Minibinder design against a GIY-YIG nuclease family protein

The target was a GIY-YIG nuclease family protein from a Nitrospinota bacterium.

Target sequence: MERSGGLYVVVLSLPRPALIKVGALGKIPFGAGTYMYVGSAIAGLEQRIARHKARQGKKLRWHIDYLRQRAKWMDALTFSPDGGECALARRVVEAVEGEWAYPRFGASDCRCRGHLAHAPGSASRAISALRSLGGRELAKGGGPAPMRVE

Starting binder sequence: NEEEEYEEEKKITIEIAIILFKILRIAKKNGDEELIEIVKKIMKILDYYGPELGPKGYKIVMAHEQ

A model of the two together, with the target as the first chain:
């Protein structure tokens, strides 16, 4: 199946606790462990994921950008758009037996608990749980570099 | 301020994305493979450089994917 748009989960690892300034939210304490950020793309899952993976060449705009500056990139998985971002975020927290990392993280236009899950365990354990939830690896062609207009 | 600029970018992006999906539908109906690819490229550029739409914005836009 060729899927250009849909939902995704970005998996980041923070090896030690860190106090991170997240834009206007100020300094937020993040515990060590695995972080899973849920988002969507309208046609280019590869492009949106590549933007999140990049540390350089982007303006820090939303909450995840600040965490990404400190956390190690582990993986990204794609999901069917069925049910939407908020439902997927809830299922992710349940599947990894985790917690919401910060109230309403990434949830500026919805009423859900947030879009950033945290589990103290390893990224590999979290990734396995996400695959069991239906996550699929990105199709070949997704790269870390930003898309250039030709 | 930056927060207001970002919200304006989201509104504009939602409107553009809806238009792109409408054009895509027409191009697919007409079998215009070149236009299909052009529209898809623009959508991918929006996914890389544009703001996140949020769950409500995404839902609005994707309601036009048929």
């Amino acid at each position: 199946m060729e899927r250009s748009g849909g939902l995704y989960v970005v998996v980041l690892s923070l090896p030690r606790p860190a106090l991170i300034k997240v834009g206007a939210l100020g300094k937020i304490p993040f515990g060590a462990g695995t972080y899973m950020y849920v988002g969507s793309a309208i046609a280019g899952l590869e492009q949106r994921i590549a933007r999140h993976k990049a540390r350089q060449g982007k303006k820090l705009r939303w909450h995840i950008d600040y965490l990404r500056q400190r956390a190690k990139w582990m993986d990204a998985l794609t999901f069917s758009p069925d049910g939407g971002e908020c439902a997927l975020a809830r299922r992710v927290v349940e599947a990894v037996e985790g917690e919401w990392a910060y109230p309403r993280f990434g949830a500026s236009d919805c009423r859900c608990r947030g879009h950033l899950a945290h589990a103290p365990g390893s990224a590999s354990r979290a990734i396995s749980a996400l695959r069991s939830l239906g996550g699929r690896e990105l199709a070949k062609g997704g790269g870390p570099a930003p898309m250039r207009v030709e | 301020n930056e927060e207001e600029e970002y919200e304006e970018e989201k509104k504009i992006t939602i409107e553009i994305a809806i238009i792109l999906f409408k054009i895509l539908r027409i191009a697919k109906k007409n079998g215009d493979e070149e236009l299909i690819e052009i529209v898809k490229k623009i959508m991918k550029i929006l996914d890389y450089y544009g703001p996140e739409l949020g769950p409500k914005g995404y839902k609005i836009v994707m309601a036009h994917e048929q």

All structures and binding effects described here came from computational prediction, not from laboratory measurement.

The first variant combined Lys44→Met and Tyr48→Val in the binder's second helix. Lys44 had rested against target Gln47 and Met147, and Tyr48 against target Gln47, Ala50 and Arg51. Computed binding went down, so the starting sequence remained the working design. Met44 traded target Gln47 for Gly44. Val48 kept target Gln47 and made a backbone hydrogen bond to Arg51, but no longer covered Ala50 or Arg51, perhaps because valine is too short.

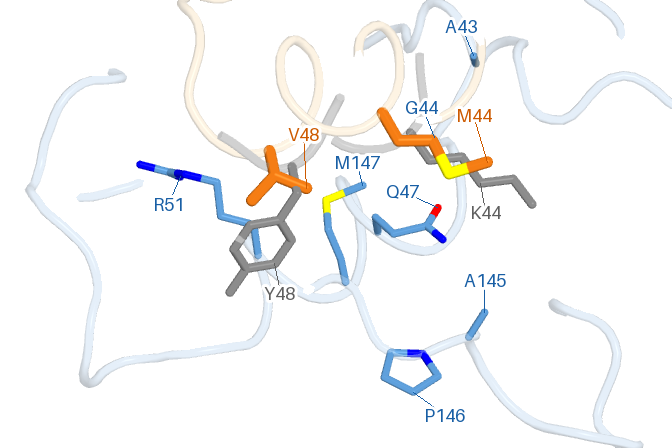
Tyr48→Val and Lys44→Met near target Gln47, Arg51 and Met147, with old side chains gray, new ones orange and target residues blue. The close-ups each come from a single predicted structure, whose polar contacts are dashed; the discussion ignores those that don't recur across predictions.

Tyr48→Trp was paired with Pro51→Asp, in the binder loop after the second helix, where the proline's backbone had hydrogen-bonded to target Arg48. The pair was predicted to weaken binding and was dropped. Trp48 kept the tyrosine's partners and added target Ala145, while Asp51 exchanged the Arg48 bond for a salt bridge to target Arg61 and a hydrogen bond to Trp62. Losing that backbone bond, or proline's stiffness, may have outweighed the gains.

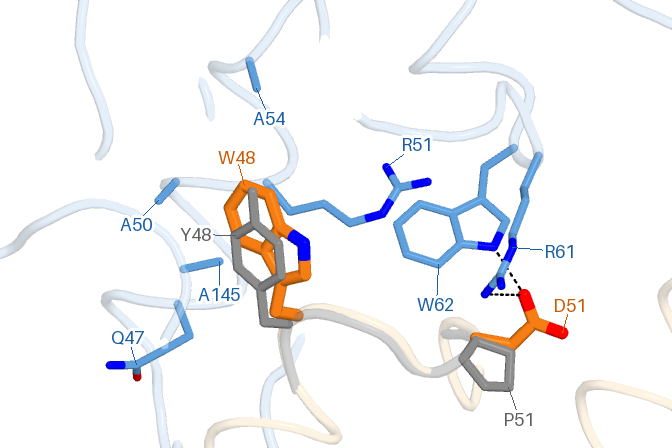
Tyr48→Trp and Pro51→Asp with target Ala50, Arg51, Arg61 and Trp62.

Ala17→Tyr, in the first helix, came with Asp47→Glu, in the second. Ala17 had only grazed target Ile42. Asp47 had hydrogen-bonded to the backbone of the target's Ile42–Gly44 loop and, through its own backbone, to target Arg48. This variant was more likely to bind, by the model, and became the working design. Glu47 kept those bonds and added a salt bridge to target Arg48, plausibly thanks to its extra methylene. Tyr17 settled against target Ile42, as did binder Phe21 and Leu53. Either substitution could have supplied the gain.

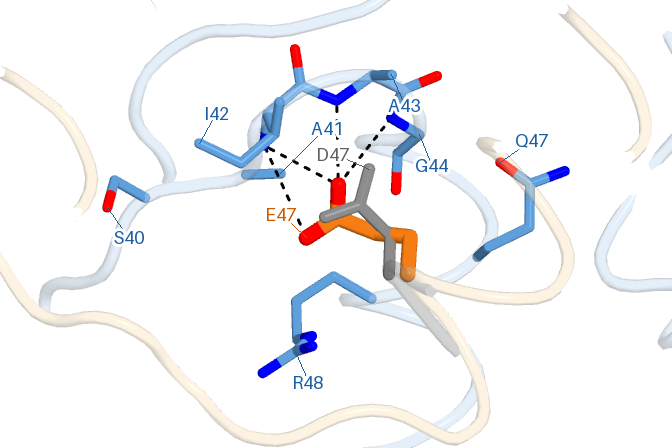
Asp47→Glu beside target Ile42, Ala43, Gly44 and Arg48.

Glu47→Arg and Pro51→Glu together changed binder residues that both bonded to target Arg48. Computed binding fell steeply, and the variant was discarded. The model could not place this binder reliably, so its contacts were unknown. Arginine would put a positive charge beside target Arg48 and offer the loop backbone no carboxylate, though losing the proline may also have mattered.

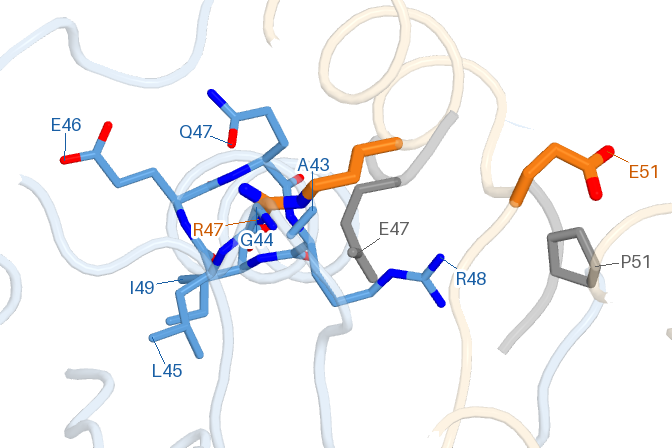
Glu47→Arg and Pro51→Glu, laid onto the earlier design's pose, near target Ala43, Gly44 and Arg48.

Tyr48→Ile was tried with Val61→Gly, in the third helix. Tyr48 by then touched target Pro146 as well as Gln47, Ala50 and Arg51, and Val61 leaned on target Ile42. The variant was far less likely to bind, by the model, and was set aside with no dependable binding position. Isoleucine lacks the ring's breadth, and glycine removes a hydrophobic side chain while tending to loosen a helix, so either could have been responsible.

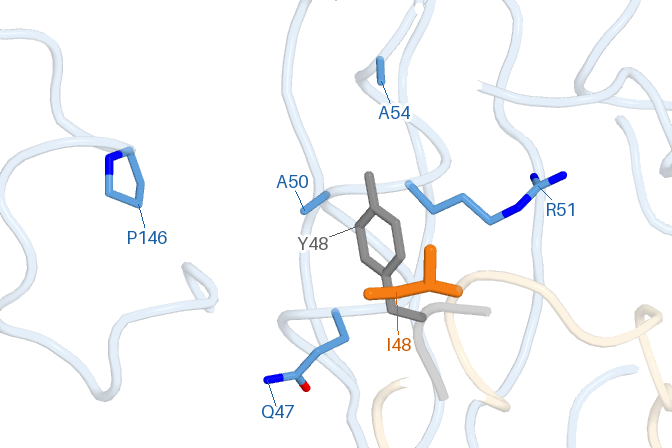
Tyr48→Ile with target Gln47, Ala50, Arg51 and Pro146.

Glu47→Phe alone replaced the binder carboxylate that engaged the target's Ile42–Gly44 backbone and Arg48. It was predicted to weaken binding severely and was not kept. No trustworthy complex emerged. The loss could be assigned to this one position, probably because a bulky nonpolar ring can neither replace the hydrogen bonds nor pair with arginine.

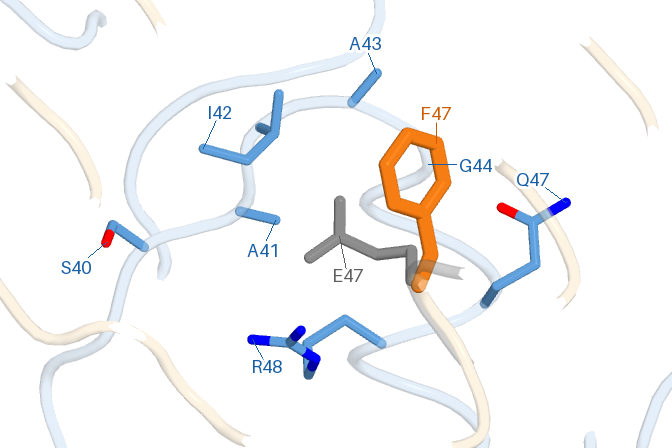
Glu47→Phe beside target Ile42, Ala43, Gly44 and Arg48.

Glu47→Leu was combined with Glu52→Gln. Binder Glu52, in the loop, had hydrogen-bonded to target Tyr8, Tyr37 and His52 and lain against Trp62. Computed binding dropped sharply, leaving the working design in place. The binder's placement was too uncertain to interpret, but leucine's inability to make the polar contacts of Glu47 was a likely cause.

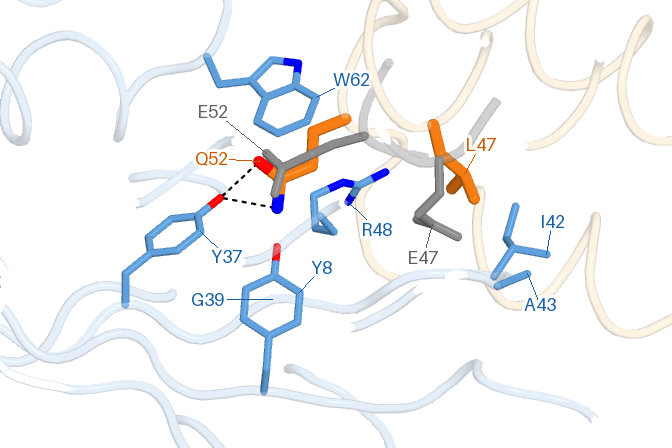
Glu47→Leu and Glu52→Gln with target Tyr8, Tyr37, Ile42, Arg48 and Trp62.

Another variant joined Glu47→Leu to Pro51→Asn, replacing the proline whose backbone bonded to target Arg48. By the model it was much less likely to bind, and it was abandoned without a credible arrangement on the target. Asparagine would make the loop more flexible while leaving the leucine's mismatch unaddressed.

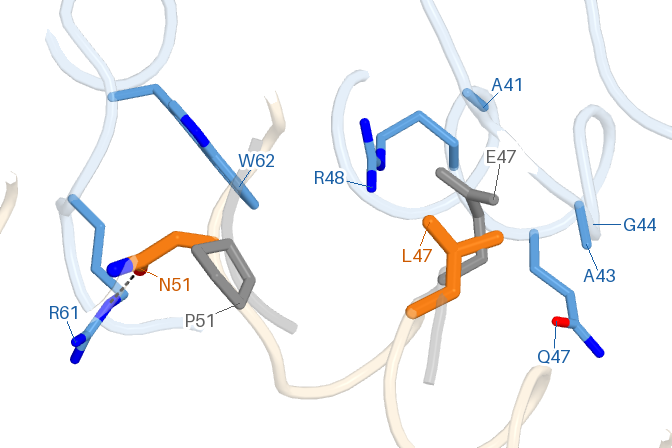
Glu47→Leu and Pro51→Asn near target Ala43, Gly44, Arg48 and Trp62.

Glu47→Leu was also paired with Lys41→Leu, at a second-helix position that had touched target Met147. These substitutions were predicted to weaken binding greatly and were dropped, again with no reliable complex. Leu47 was never tested alone, but similar losses with different partners pointed to it as the shared cause.

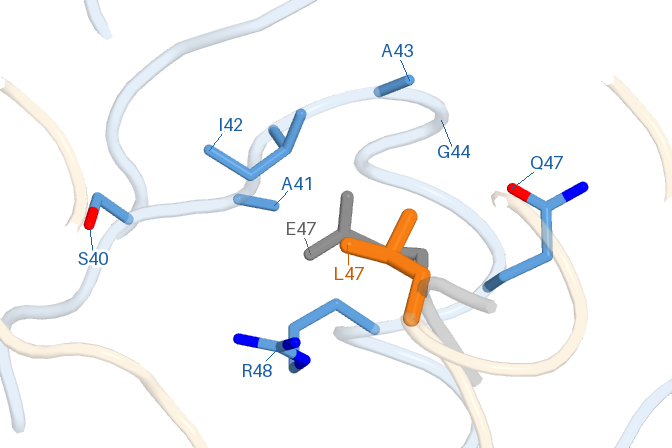
Glu47→Leu beside target Ala41, Ile42, Gly44 and Arg48.

Tyr48→Leu removed the ring lying over target Gln47, Ala50, Arg51 and Pro146, while Lys56→Tyr changed a third-helix residue that touched target Asp109 and bonded to it through the backbone. Computed binding went down, and neither was kept. Tyr56 preserved the Asp109 contacts, though without lysine's complementary charge. Leu48 reached only target Gln47 and Arg51, suggesting again that an aliphatic side chain covered too little of this surface.

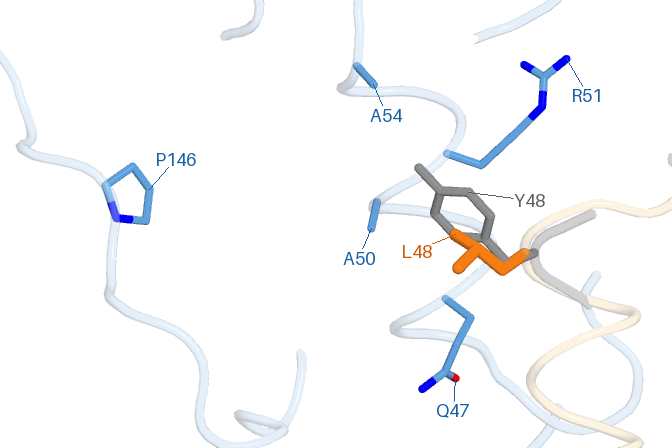
Tyr48→Leu with target Gln47, Ala50, Arg51 and Pro146.

Tyr48→Phe took the hydroxyl off the same ring, and Glu52→Leu removed the binder's hydrogen-bonding partner for target Tyr8, Tyr37 and His52. Computed binding stayed about level, and the working design was retained. Phe48 kept the tyrosine's contacts and added target Ala145, while Leu52 lay against target Arg48 and Trp62. Unless opposing effects cancelled, neither the hydroxyl nor the Glu52 hydrogen bonds were essential.

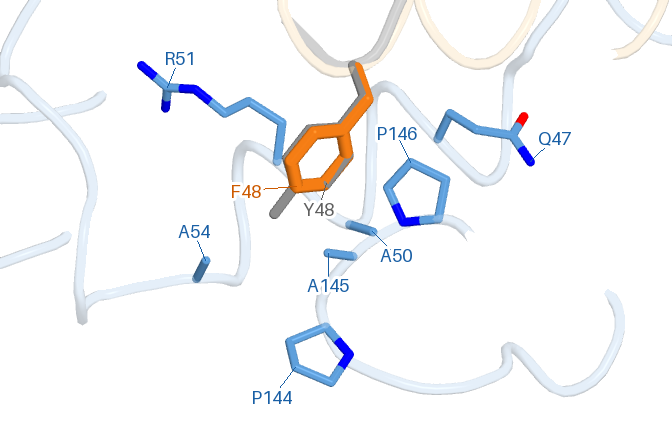
Tyr48→Phe with target Gln47, Ala50, Arg51, Ala145 and Pro146.

Ile45→Ala and Leu46→Met altered neighbors in the second helix. Ile45 had touched target Met147, whereas Leu46 had no lasting contact with the target. The variant was about as likely to bind, by the model, and was not adopted. Ala45 only brushed Met147 and Met46 stayed clear of the target, which suggested that the Met147 contact contributed little.

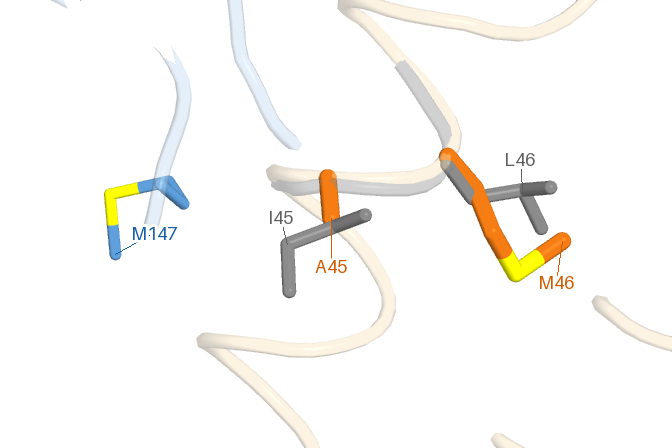
Ile45→Ala and Leu46→Met near target Met147.

Glu47→Gln, made alone, kept the shape but removed the charge of the side chain bound to the target's Ile42–Gly44 backbone and Arg48. It was predicted to weaken binding and was dropped. Gln47 still hydrogen-bonded to the backbone of target Ile42 and Ala43, but lost the Gly44 bond and the Arg48 salt bridge. The loss was milder than with phenylalanine, implying that an amide could do part of the carboxylate's job.

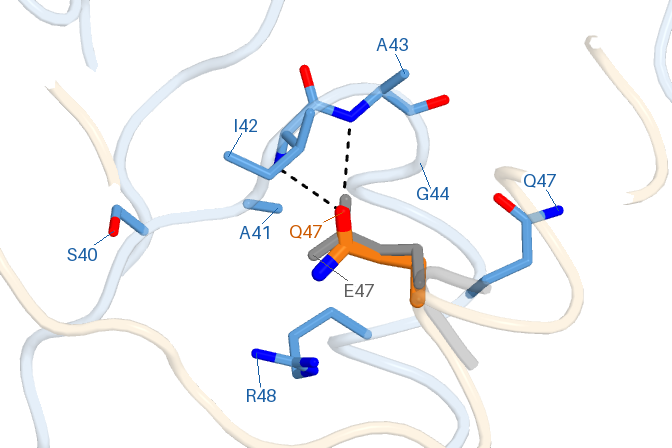
Glu47→Gln beside target Ile42, Ala43, Gly44 and Arg48.

Glu52→Met, also made alone, replaced the loop glutamate that bonded to target Tyr8, Tyr37 and His52 and touched Trp62. Computed binding went up, and this became the working design. Met52 gave up the hydrogen bonds and nestled among target Tyr37, Arg48, His52 and Trp62. A flexible nonpolar chain probably suited this largely aromatic pocket and avoided the cost of stripping water from a charge. Leucine, in its roughly neutral variant, had not reached target Tyr37 or His52.

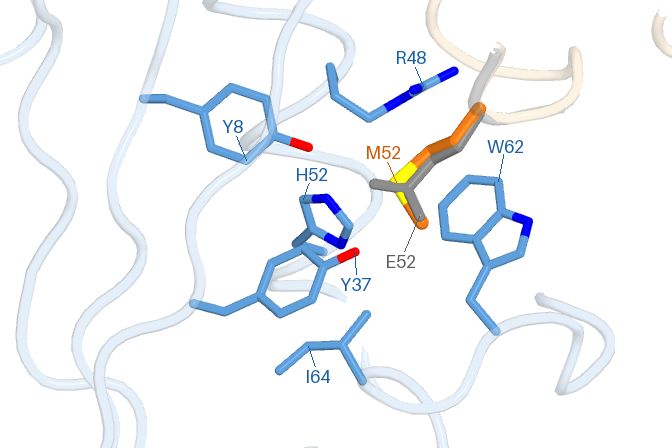
Glu52→Met among target Tyr8, Tyr37, Arg48, His52 and Trp62.

Glu2→Gln, near the binder's N-terminus, came with Lys40→Ile, in the second helix. Neither old residue had touched the target consistently. The pair was predicted to strengthen binding, and both entered the working design. Gln2 remained away from the interface, while Ile40 lay against target Met1, Glu2 and Arg3. Binder Phe21 and Glu65 also met target Arg3, and binder Lys44 hydrogen-bonded to the backbone of target Glu2. Engaging the target's N-terminus was the likely benefit, although Ile40 was not tested separately.

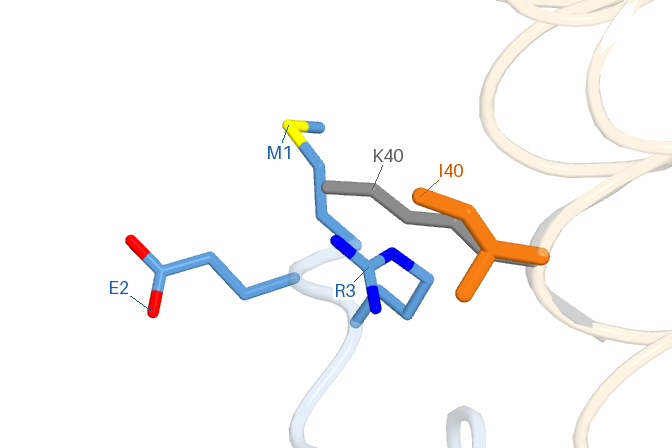
Lys40→Ile with target Met1, Glu2 and Arg3.

Met52→Phe changed the binder residue in the pocket of target Tyr37, Arg48, His52 and Trp62, and Glu65→Gln neutralized a third-helix residue salt-bridged to target Arg3. The variant was less likely to bind, by the model, and was discarded. Phe52 lost target Tyr37, Gln65 let go of the target, and binder Ile40 and Lys44 both lost target Glu2. A rigid ring fitting poorly, the missing salt bridge, or both could explain the decline.

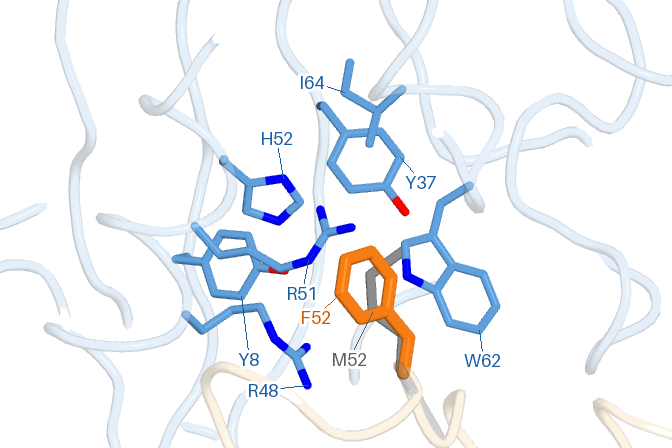
Met52→Phe among target Tyr37, Arg48, His52 and Trp62.

Met43→Val shortened a second-helix side chain that spanned target Arg3 and Ala43. Computed binding went down markedly, and methionine was retained. Val43 reached only target Ala43. Binder Phe21 also lost target Arg3, binder Ile40 lost target Glu2, and binder Tyr6 no longer lay against target Trp62. Methionine's length may have helped hold the target's N-terminus, and beta-branched valine is also less suited to a helix.

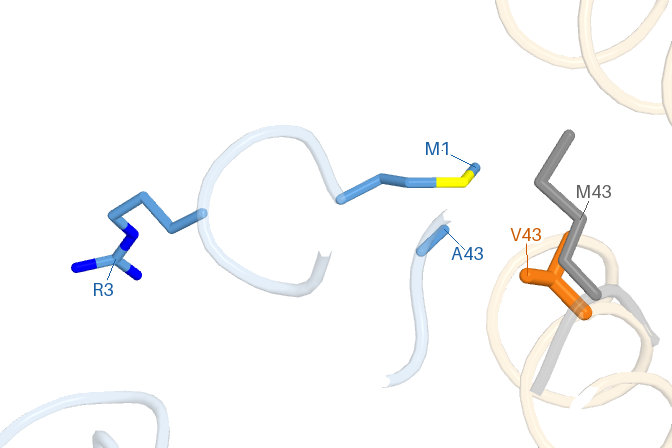
Met43→Val with target Met1, Arg3 and Ala43.

Glu7→Ile changed a first-helix residue with no regular target contact, and Lys44→Leu replaced one that touched target Gln47 and bonded to the backbone of target Glu2. The pair was predicted to leave binding essentially unchanged and was not taken up. Ile7 stayed out of the interface. Leu44 lost the hydrogen bond but touched target Met1, Ala43, Gln47 and Pro144, possibly an even exchange.

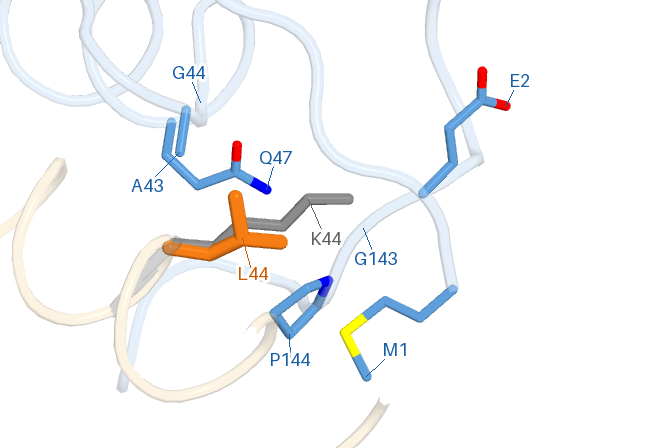
Lys44→Leu with target Met1, Glu2, Ala43, Gln47 and Pro144.

The best design overall carried Glu2→Gln, Ala17→Tyr, Lys40→Ile, Asp47→Glu and Glu52→Met. By the model, it was far more likely to bind than the starting design, and its interface was predicted with confidence.

Final binder sequence: NQEEEYEEEKKITIEIYIILFKILRIAKKNGDEELIEIVIKIMKILEYYGPMLGPKGYKIVMAHEQ

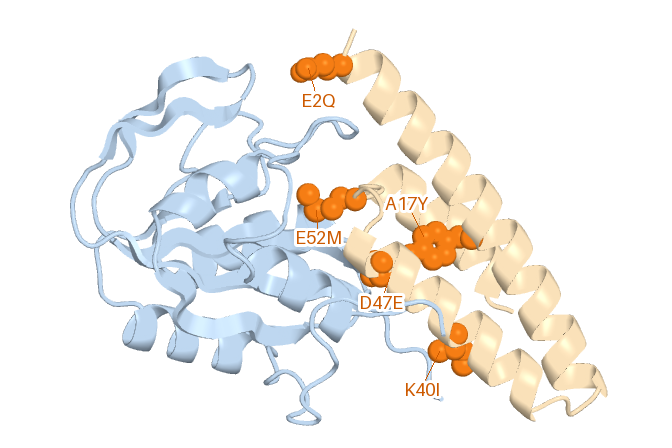
The whole final complex, with the target pale blue, the binder pale orange and side chains that differ from the start shown as orange spheres.

The predictions favored a carboxylate at binder position 47, with glutamate reaching both the target's Ile42–Gly44 backbone and Arg48. They favored methionine at binder position 52 for the pocket of target Tyr37, His52 and Trp62, and methionine at 43 between target Arg3 and Ala43. With less certainty, because these substitutions came in pairs, they favored tyrosine or phenylalanine at binder position 48 over target Ala50 and Arg51, proline at 51, and Ile40 and Glu65 against the target's N-terminus. Binder Tyr17, Phe21, Leu53, Tyr58, Val61 and Met62 formed a largely hydrophobic cover for target Ile42, while binder positions 44 and 45 appeared more tolerant.

The clearest things to avoid, by the model, were losing the negative charge at binder position 47, especially to a nonpolar side chain, and shortening Met43 to valine. Variants with an aliphatic residue at binder position 48 or a replacement for Pro51 also consistently had lower computed binding.